Engineer: The target is Immunity protein 51 from Actinomycetes: MDGVEVAEIAPGEYSLSLAAGTTDVDDVISELGHEPNGYFWEGIVELLVRSEAPTLEGRFSSDPEAGAFYATSTDRNALDDLAVLLHAVAADGHRLRRLVKFAEANGFEFDD

The starting antibody Fv, numbered sequentially along its heavy (H:) and light (L:) chains, is: VH: QVQLVQSGAEVKKPGSSVKVSCKASGYDLDDDLNHWVRQAPGQGLEWIGYIFPDIVLIEYNQKFKDKATITADESTNTAYMELSSLRSEDTAVYYCARTDKGVLYWGQGTLVTVSS VL: DIQMTQSPSTLSASVGDRVTITCSASSSVTYGHWYQQKPGKAPKLLIYTTSKLHSGVPARFSGSGSGTEFTLTISSLQPDDFATYYCHQISIWSNTFGQGTKVEVK

Here is the predicted structure of the unmutated complex.
């Protein structure tokens, strides 16, 4: 598993998780002046939904922590779609760098 | 001290083109969004597009996609906007602006007048 | 795209008046920014991040709001304040100015 996982946590309830500090892009996150924690990844999820997957808006709840990002939903397809997007960013330092730089130039603030 | 200094006023005939320059000083043009905005006489501000050289990103307002071409020369720290196929309704003051955390800082403006 | 609508379009006022200009966004935005423009001059930053005064801006200016509603207030209008004011938002996919509010001598 590549650090982004979707699992059933109760009947009809699903969780997406990303353990912070375990991605190939952690060094890029630090270079950009951020902490690779769940709050940073909540910001990335917000940006991805707004830019690439507006149909995901409102289909999951975010629950970031210092050690991990979590999202929960009764809609497994929403979390599977989010996992694909999040995995792609977590594996591509150039894409992450462009997303963060563009967002911050536009005044987006991460809570990390 | 951050400054954006634009090229001087231009008077052009319909059907011609114009290239406006915007020289940045006090910051690296590569590191931010560099916007172009127009203001026709007596009108409000209208966004044209931007360039972000560091991430190789250029975007246009759809209205201006066939009218404006935005470029940057990183070695001279200068952004450019070329307007093609000029018409009288292209008469306006054209501003460049840098973004710093979502806030615009403006050049002095360049008046482009299109008349026969 | 996010639309920014200012009210009023024109405001007649006298020196010493309290002036309030509002800006409504068609959907929620994180911050509103305010620019002042005088004839023949470029716009200049007045208020950023909804409520923070840019360096050198007099304390009579203030900004407030959140979500879809933002307000610029001039507590006691001075002669130098007769100008056009623009609200502005910039987000990842949207860069929008209000139509402007002209504050003119009554």
């Amino acid at each position: 598993m590549d650090g982004v996982e979707v699992a059933e946590i109760a009947p009809g309830e699903y969780s997406l998780s990303l353990a912070a500090g375990t991605t190939d892009v952690d060094d890029v996150i630090s270079e950009l002046g951020h902490e690779p924690n769940g709050y940073f990844w909540e910001g990335i999820v917000e940006l991805l939904v707004r830019s690439e997957a507006p149909t995901l808006e409102g289909r999951f709840s975010s629950d970031p922590e210092a050690g991990a990002f979590y999202a929960t939903s009764t809609d497994r397809n929403a979390l599977d779609d989010l996992a694909v997007l999040l995995h792609a960013v977590a594996a591509d330092g150039h894409r992450l760098r462009r997303l963060v730089k563009f967002a911050e130039a536009n005044g987006f603030e991460f809570d990390d | 001290q951050v400054q954006l200094v634009q090229s001087g006023a231009e008077v052009k005939k319909p059907g011609s083109s114009v290239k406006v320059s915007c020289k940045a000083s006090g910051y690296d043009l590569d590191d931010d969004l560099n916007h172009w905005v127009r203001q026709a006489p007596g009108q409000g501000l209208e966004w044209i597009g931007y360039i972000f050289p560091d991430i190789v990103l250029i975007e246009y307002n759809q209205k201006f996609k066939d009218k404006a071409t935005i470029t940057a020369d990183e070695s001279t720290n200068t952004a450019y906007m070329e307007l093609s196929s000029l018409r009288s309704e292209d008469t306006a003051v054209y501003y460049c602006a840098r973004t710093d955390k979502g806030v615009l800082y403006w050049g002095q403006g360049t008046l482009v007048t299109v008349s026969s | 795209d996010i639309q920014m609508t200012q009210s009023p379009s024109t405001l007649s006022a006298s020196v010493g008046d309290r002036v309030t200009i509002t800006c409504s966004a068609s959907s929620s935005v994180t911050y509103g920014h305010w620019y002042q423009q005088k004839p023949g001059k470029a716009p200049k930053l007045l208020i950023y991040t909804t409520s923070k005064l840019h360096s050198g801006v007099p304390a009579r200016f203030s900004g407030s709001g959140s979500g879809t509603e933002f307000t610029l207030t001039i507590s006691s209008l001075q002669p130098d304040d007769f100008a056009t004011y623009y609200c502005h938002q910039i987000s990842i996919w949207s860069n929008t100015f209000g139509q402007g509010t002209k504050v003119e001598v009554k």

Analyst: All structures and binding outcomes here are computer predictions, with no laboratory measurement behind them.

Engineer: H:Phe52 rests against the target's Phe102 and Ala105. What does H:phenylalanine 52 to aspartate do?

Analyst: The mutant ranks far lower, with no reliable pose. A small charged group probably cannot replace a ring on that nonpolar patch.

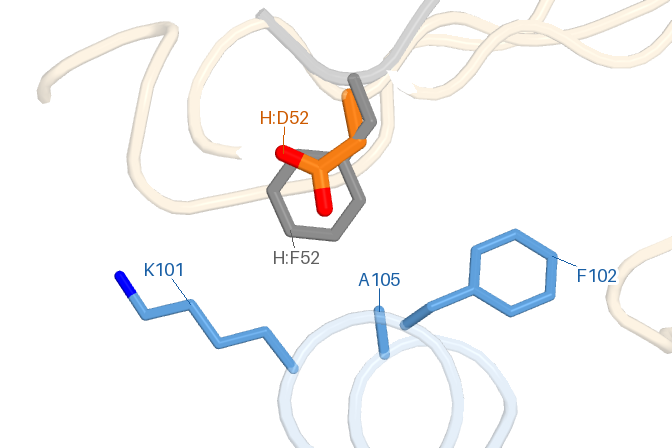
H:Phe52 to aspartate, overlaid on the earlier pose near target Lys101, Phe102 and Ala105, with the old side chain gray, the new orange and the target blue. The close-ups each come from a single predicted structure, whose polar contacts are dashed; the text follows the consensus of the predictions, so the two can differ.

Engineer: Next are H:isoleucine 55 to tryptophan and H:threonine 99 to valine. The isoleucine lies against the target's Arg98, Lys101 and Phe102, and the threonine grazes Ala105.

Analyst: Together they rank far lower, and the binding arrangement is uncertain. Tryptophan may be too bulky, but neither swap is isolated.

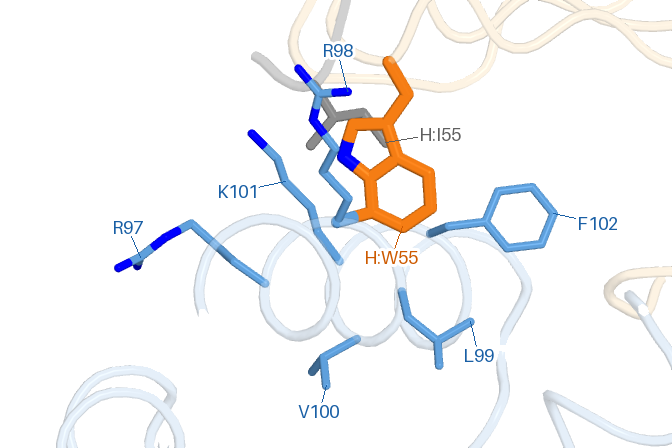
H:Ile55 to tryptophan, beside target Arg98, Lys101 and Phe102.

Engineer: What about H:leucine 33 to isoleucine, H:aspartate 54 to glycine and H:leucine 57 to lysine? Both leucines contact the target's Phe102, H:Leu33 also meets Ala105, and the aspartate forms a salt bridge with Lys101.

Analyst: This ranks far lower, without a dependable pose. Disturbing the packing and a charge pair at once may be too much.

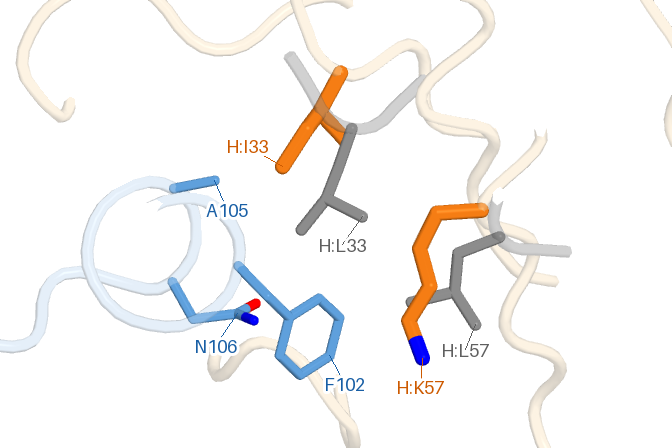
H:Leu33 to isoleucine and H:Leu57 to lysine, overlaid on the earlier pose near target Phe102, Ala105 and Asn106.

Engineer: And H:aspartate 54 to glycine alone, giving up that bridge to the target's Lys101?

Analyst: It ranks lower, and its placement is unclear. In this setting, the bridge may help hold the binder in position.

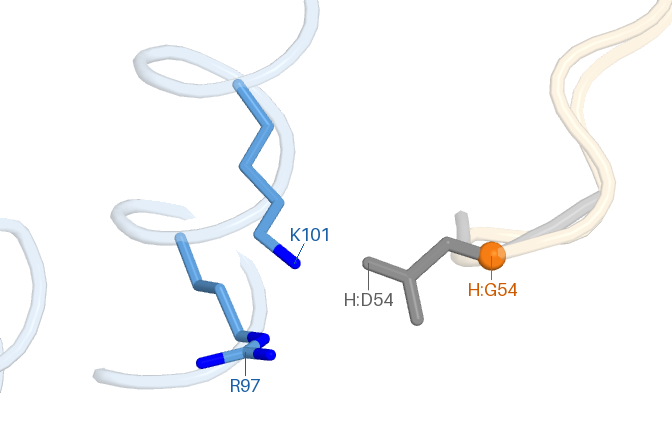
H:Asp54 to glycine, overlaid on the earlier pose near target Arg97 and Lys101.

Engineer: How does H:leucine 33 to histidine fare, where leucine touches the target's Phe102 and Ala105?

Analyst: Far lower, with no trustworthy pose. The polar ring may lack a suitable partner in the present arrangement.

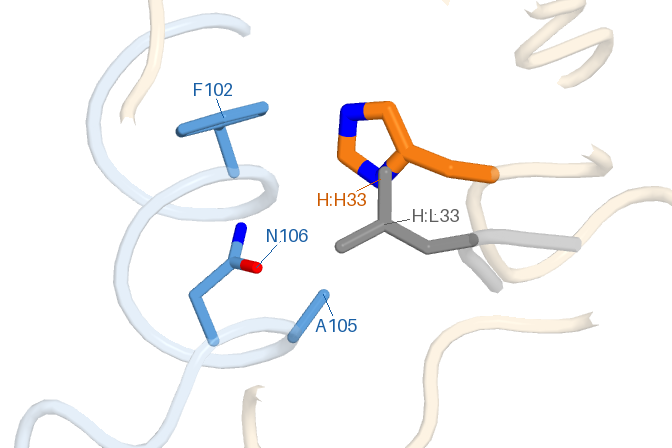
H:Leu33 to histidine, beside target Phe102, Ala105 and Asn106.

Engineer: Consider H:glycine 102 to serine with L:isoleucine 90 to glutamine. The glycine shares a backbone hydrogen bond with the target's Ala105, and the isoleucine leans on Asn106.

Analyst: The pair ranks far lower. No convincing pose emerges, so contacts cannot tell us why.

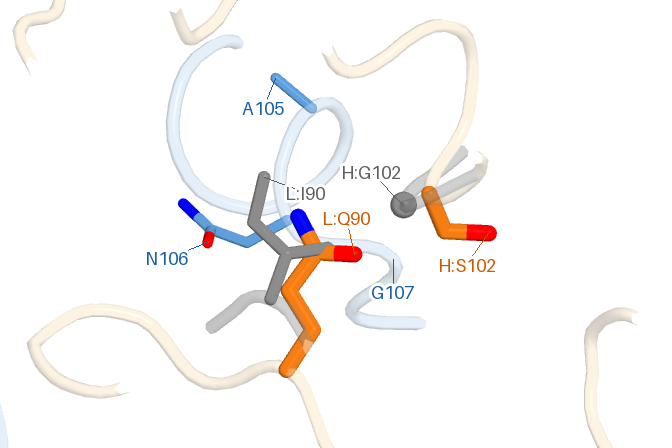
H:Gly102 to serine and L:Ile90 to glutamine, near target Ala105, Asn106 and Gly107.

Engineer: What of L:isoleucine 90 to asparagine, at that same contact with the target's Asn106?

Analyst: It ranks higher and becomes the working design. Asparagine hydrogen-bonds to the backbone of Asn106. A short amide plausibly suits this helix end, where backbone groups need partners.

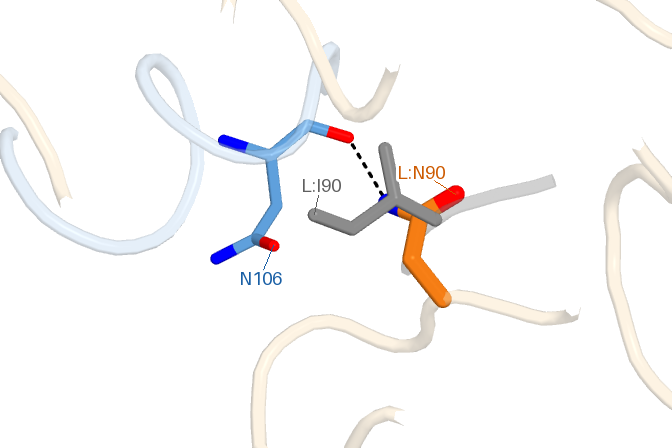
L:Ile90 to asparagine, beside target Asn106.

Engineer: Next door, L:Ser91 only brushes the target's Asn106. Does L:serine 91 to glutamine matter?

Analyst: The ranking is about level, so serine stays. Glutamine just reaches the target's Arg50, while H:Lys101 loses a backbone hydrogen bond to Ala105.

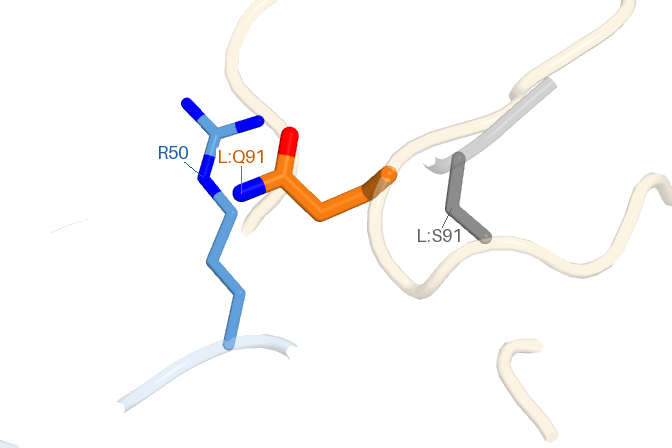
L:Ser91 to glutamine, near target Arg50.

Engineer: Now take H:aspartate 54 to glycine with L:isoleucine 92 to leucine. The aspartate pairs with the target's Lys101, and the isoleucine contacts Phe102, Ala103 and Asn106.

Analyst: This mutant ranks higher, and both swaps carry forward. The pose shifts, leaving L:Leu92 skimming Asn106. The target's Arg98 gains a backbone hydrogen bond from H:Gly54, a salt bridge with H:Asp31 and packing from H:Phe52, while H:Tyr50 hydrogen-bonds to Asn106. Some packing on Phe102 and Lys101 goes. Glycine alone ranked lower earlier, so its value seems to depend on its surroundings.

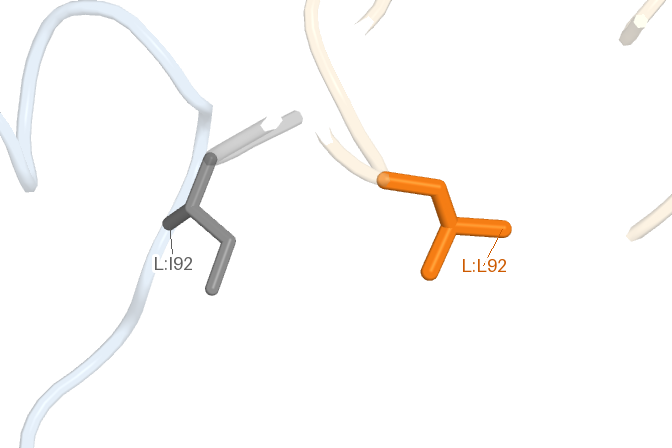
L:Ile92 to leucine, with the old binder overlaid on the new pose and no target residue close enough to draw.

Engineer: H:Leu57 sits against the target's Phe102. What happens with H:leucine 57 to tyrosine?

Analyst: Tyrosine ranks higher and joins the working design. It keeps Phe102, adds packing on the target's Arg50 and Ser51, and hydrogen-bonds to Arg50. H:Ile55 now meets Ser51 too. A long ring with a polar tip appears well suited to spanning the two helices.

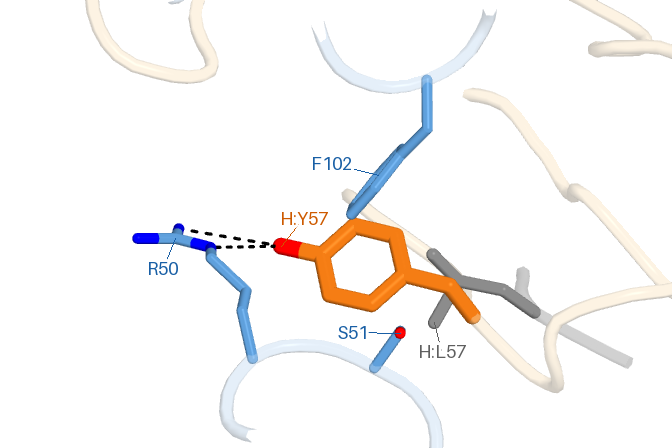
H:Leu57 to tyrosine, beside target Arg50, Ser51 and Phe102.

Engineer: Then come H:isoleucine 55 to leucine, H:glycine 102 to asparagine and L:serine 91 to glycine. The isoleucine touches the target's Ser51, Arg98 and Phe102, the glycine now has no stable contact, and the serine grazes Asn106 and Gly107.

Analyst: The trio ranks higher and is kept. H:Leu55 nestles among the target's Glu52, Arg98, Leu99 and Phe102, H:Asn102 reaches Glu104, and L:Gly91 stays marginal. H:Asp32 gains packing on Lys101, though L:Thr30 loses a hydrogen bond to Gly107. Broader contact may explain the gain, but no single swap can claim it.

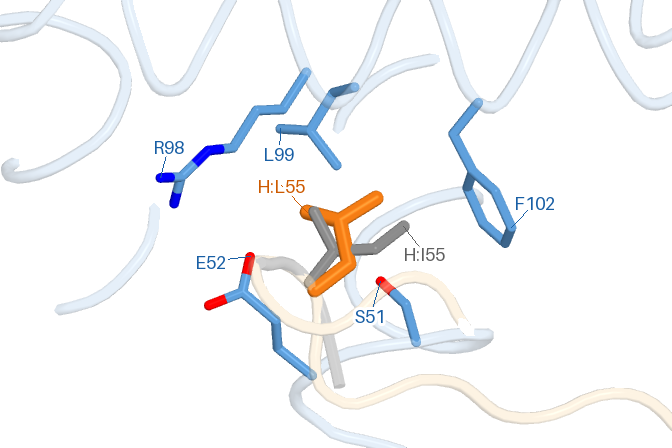
H:Ile55 to leucine, among target Ser51, Glu52, Arg98, Leu99 and Phe102.

Engineer: How about H:tyrosine 57 to proline, H:arginine 98 to leucine and L:threonine 30 to serine? The tyrosine spans the target's Arg50, Ser51 and Phe102, the arginine sits near the similarly charged Lys101, and the threonine brushes Glu109.

Analyst: That ranks far lower. Proline loses Arg50, H:Leu98 makes no lasting contact, and L:Ser30 stays peripheral. H:Asp31's hydrogen bond to the target's His94 and H:Asp32's bridge to Lys101 also vanish. These losses probably outweigh any relief from charge repulsion.

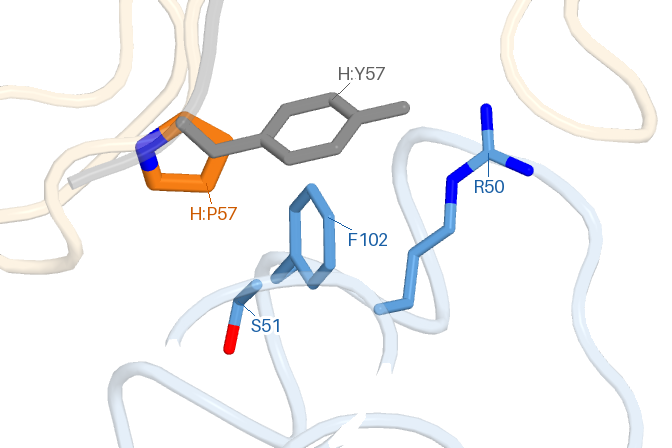
H:Tyr57 to proline, near target Arg50, Ser51 and Phe102.

Engineer: H:Val56 has only a glancing contact with the target's Ser51. And H:valine 56 to leucine?

Analyst: The ranking hardly moves, and valine remains. Leucine touches Ser51 just as lightly, so the extra carbon seems to find little to do.

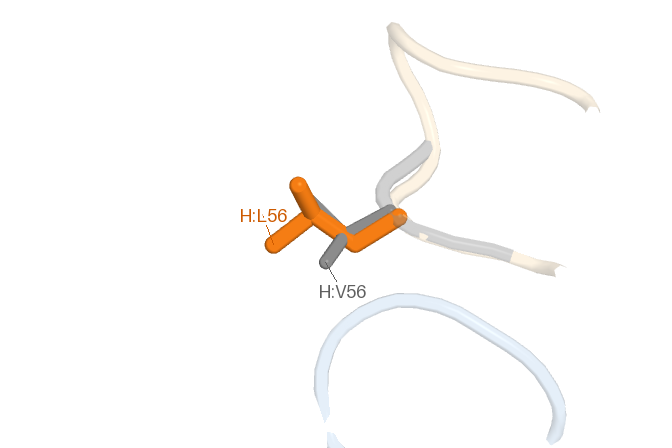
H:Val56 to leucine, with no target residue close enough to draw.

Engineer: Take H:aspartate 31 to glutamate, H:leucine 55 to phenylalanine and H:asparagine 102 to alanine. The aspartate engages the target's His94, Arg98 and Lys101, the leucine contacts Glu52, Arg98, Leu99 and Phe102, and the asparagine meets Glu104.

Analyst: The result ranks far lower. Glutamate preserves the polar links but loses packing on His94. Phenylalanine trades Glu52 and Arg98 for Ser51, and alanine scarcely reaches Glu104. Poorer packing is a plausible cause, though the three effects are entangled.

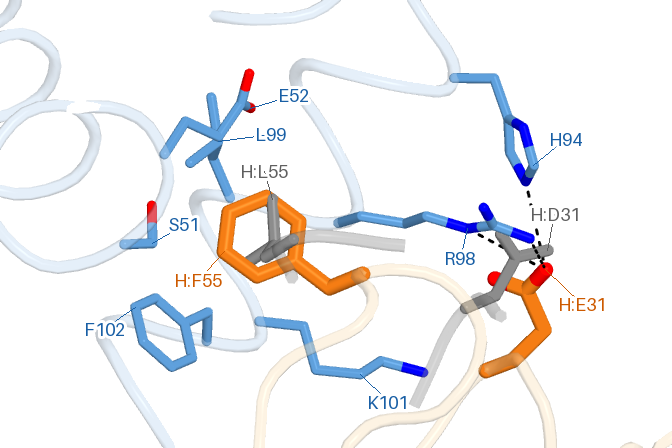
H:Leu55 to phenylalanine and H:Asp31 to glutamate, near target His94, Arg98, Leu99, Lys101 and Phe102.

Engineer: What follows from H:phenylalanine 52 to leucine, H:tyrosine 57 to alanine and L:serine 94 to tyrosine? The phenylalanine covers the target's Arg98 and Phe102, the tyrosine holds Arg50, Ser51 and Phe102, and the serine has no regular partner.

Analyst: They rank far lower. H:Leu52 loses Arg98, H:Ala57 loses Arg50, and L:Tyr94 finds nothing to hold. The smaller side chains apparently lack the reach to engage the arginines flanking Phe102.

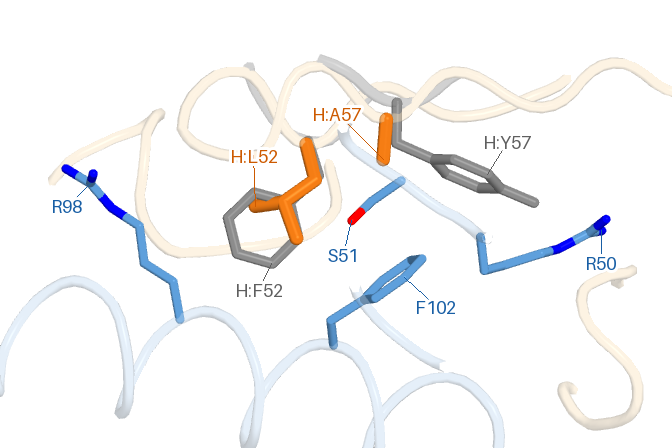
H:Tyr57 to alanine and H:Phe52 to leucine, near target Arg50, Ser51, Arg98 and Phe102.

Engineer: Suppose we combine H:phenylalanine 52 to tryptophan, H:threonine 99 to methionine and L:serine 94 to leucine. The ring lies on the target's Arg98 and Phe102, the threonine grazes Ala105, and the serine is unengaged.

Analyst: This combination ranks far lower. Tryptophan adds the target's Lys101, methionine packs against Ala105, and leucine brushes Asn106. Yet H:Asp32 loses packing on Lys101, and H:Tyr50 on Phe102. The added bulk may displace neighbors, although the contacts hardly explain so large a drop.

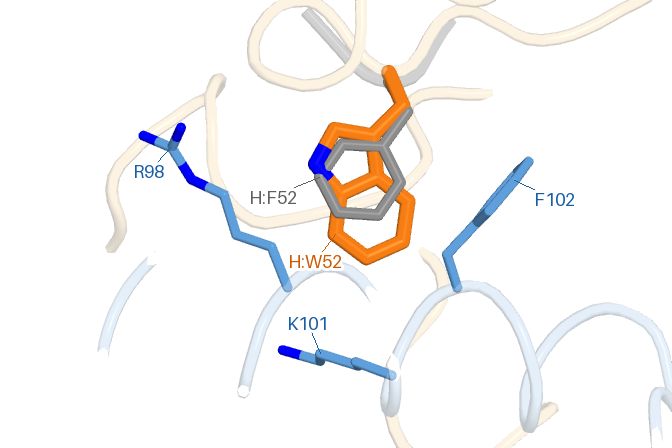
H:Phe52 to tryptophan, beside target Arg98, Lys101 and Phe102.

Engineer: And H:aspartate 32 to tyrosine with H:threonine 99 to serine? The aspartate packs and forms a salt bridge with the target's Lys101, while the threonine skims Ala105.

Analyst: The mutant ranks lower. Tyrosine still touches Lys101 but cannot pair with its charge, which may be the cost. Serine still skims Ala105, while H:Tyr50 slips off Phe102 and H:Leu55 off Glu52.

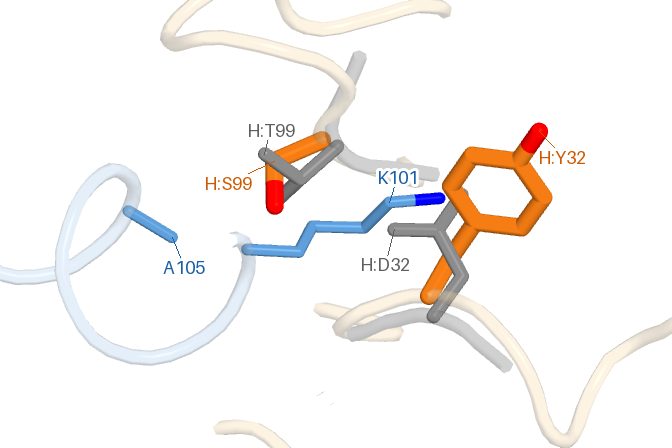
H:Asp32 to tyrosine and H:Thr99 to serine, near target Lys101 and Ala105.

Engineer: What about H:leucine 33 to histidine, H:isoleucine 58 to threonine and L:threonine 30 to asparagine? The leucine now contacts the target's Ala105, the isoleucine has no consistent partner, and the threonine brushes Glu109.

Analyst: These rank higher, and all are retained. H:His33 packs on the target's Phe102 and hydrogen-bonds to Asn106, L:Asn30 hydrogen-bonds to Glu109, and H:Thr58 stays unengaged. H:Asn102 and L:Trp93 gain hydrogen bonds to the backbone of Ala105 and Asn106, respectively, though H:Asp32 and H:Tyr50 lose some packing. Histidine ranked far lower in the starting design, so the shifted pose or its companion swaps may be what lets it fit.

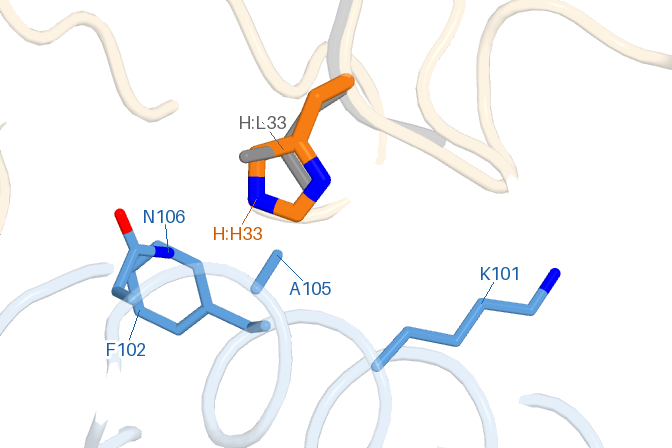
H:Leu33 to histidine, among target Lys101, Phe102, Ala105 and Asn106.

Engineer: Which design is best overall?

Analyst: That one, which ranks far higher than the start and has a confidently predicted interface: VH: QVQLVQSGAEVKKPGSSVKVSCKASGYDLDDDHNHWVRQAPGQGLEWIGYIFPGLVYTEYNQKFKDKATITADESTNTAYMELSSLRSEDTAVYYCARTDKNVLYWGQGTLVTVSS VL: DIQMTQSPSTLSASVGDRVTITCSASSSVNYGHWYQQKPGKAPKLLIYTTSKLHSGVPARFSGSGSGTEFTLTISSLQPDDFATYYCHQNGLWSNTFGQGTKVEVK

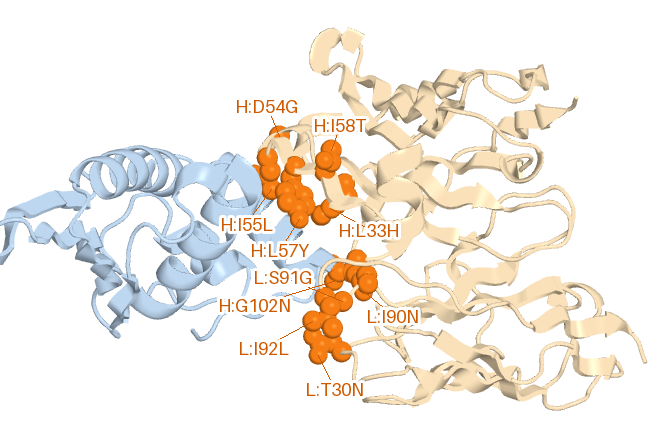
The whole final complex, with the target pale blue, the binder pale orange and side chains that differ from the start as orange spheres.

Engineer: So what does this target want from a binder?

Analyst: The predictions favor surrounding its Phe102 with rings and nonpolar side chains: H:His33, H:Phe52, H:Leu55, H:Tyr57 and L:Trp93, which also covers the target's Leu47, Arg50 and Phe108. The flanking arginines take both packing and acidic partners, with H:Asp31 bridging to Arg98 and H:Glu59 to Arg50, where H:Tyr57 adds a hydrogen bond.

Around the helix end, they favor hydrogen bonding: L:Asn90 and H:Asn102 to the backbone of the target's Ala105, H:His33, H:Tyr50 and the L:Leu92 and L:Trp93 backbones to Asn106, and L:Asn30 to Glu109.

They disfavor aspartate at H:52. With less certainty, since these swaps came in groups, they also disfavor resizing H:Phe52, large rings at H:55, shrinking H:Tyr57 and removing the charge at H:32. At H:33 and H:54, the preferred residue appears to depend on the rest of the interface.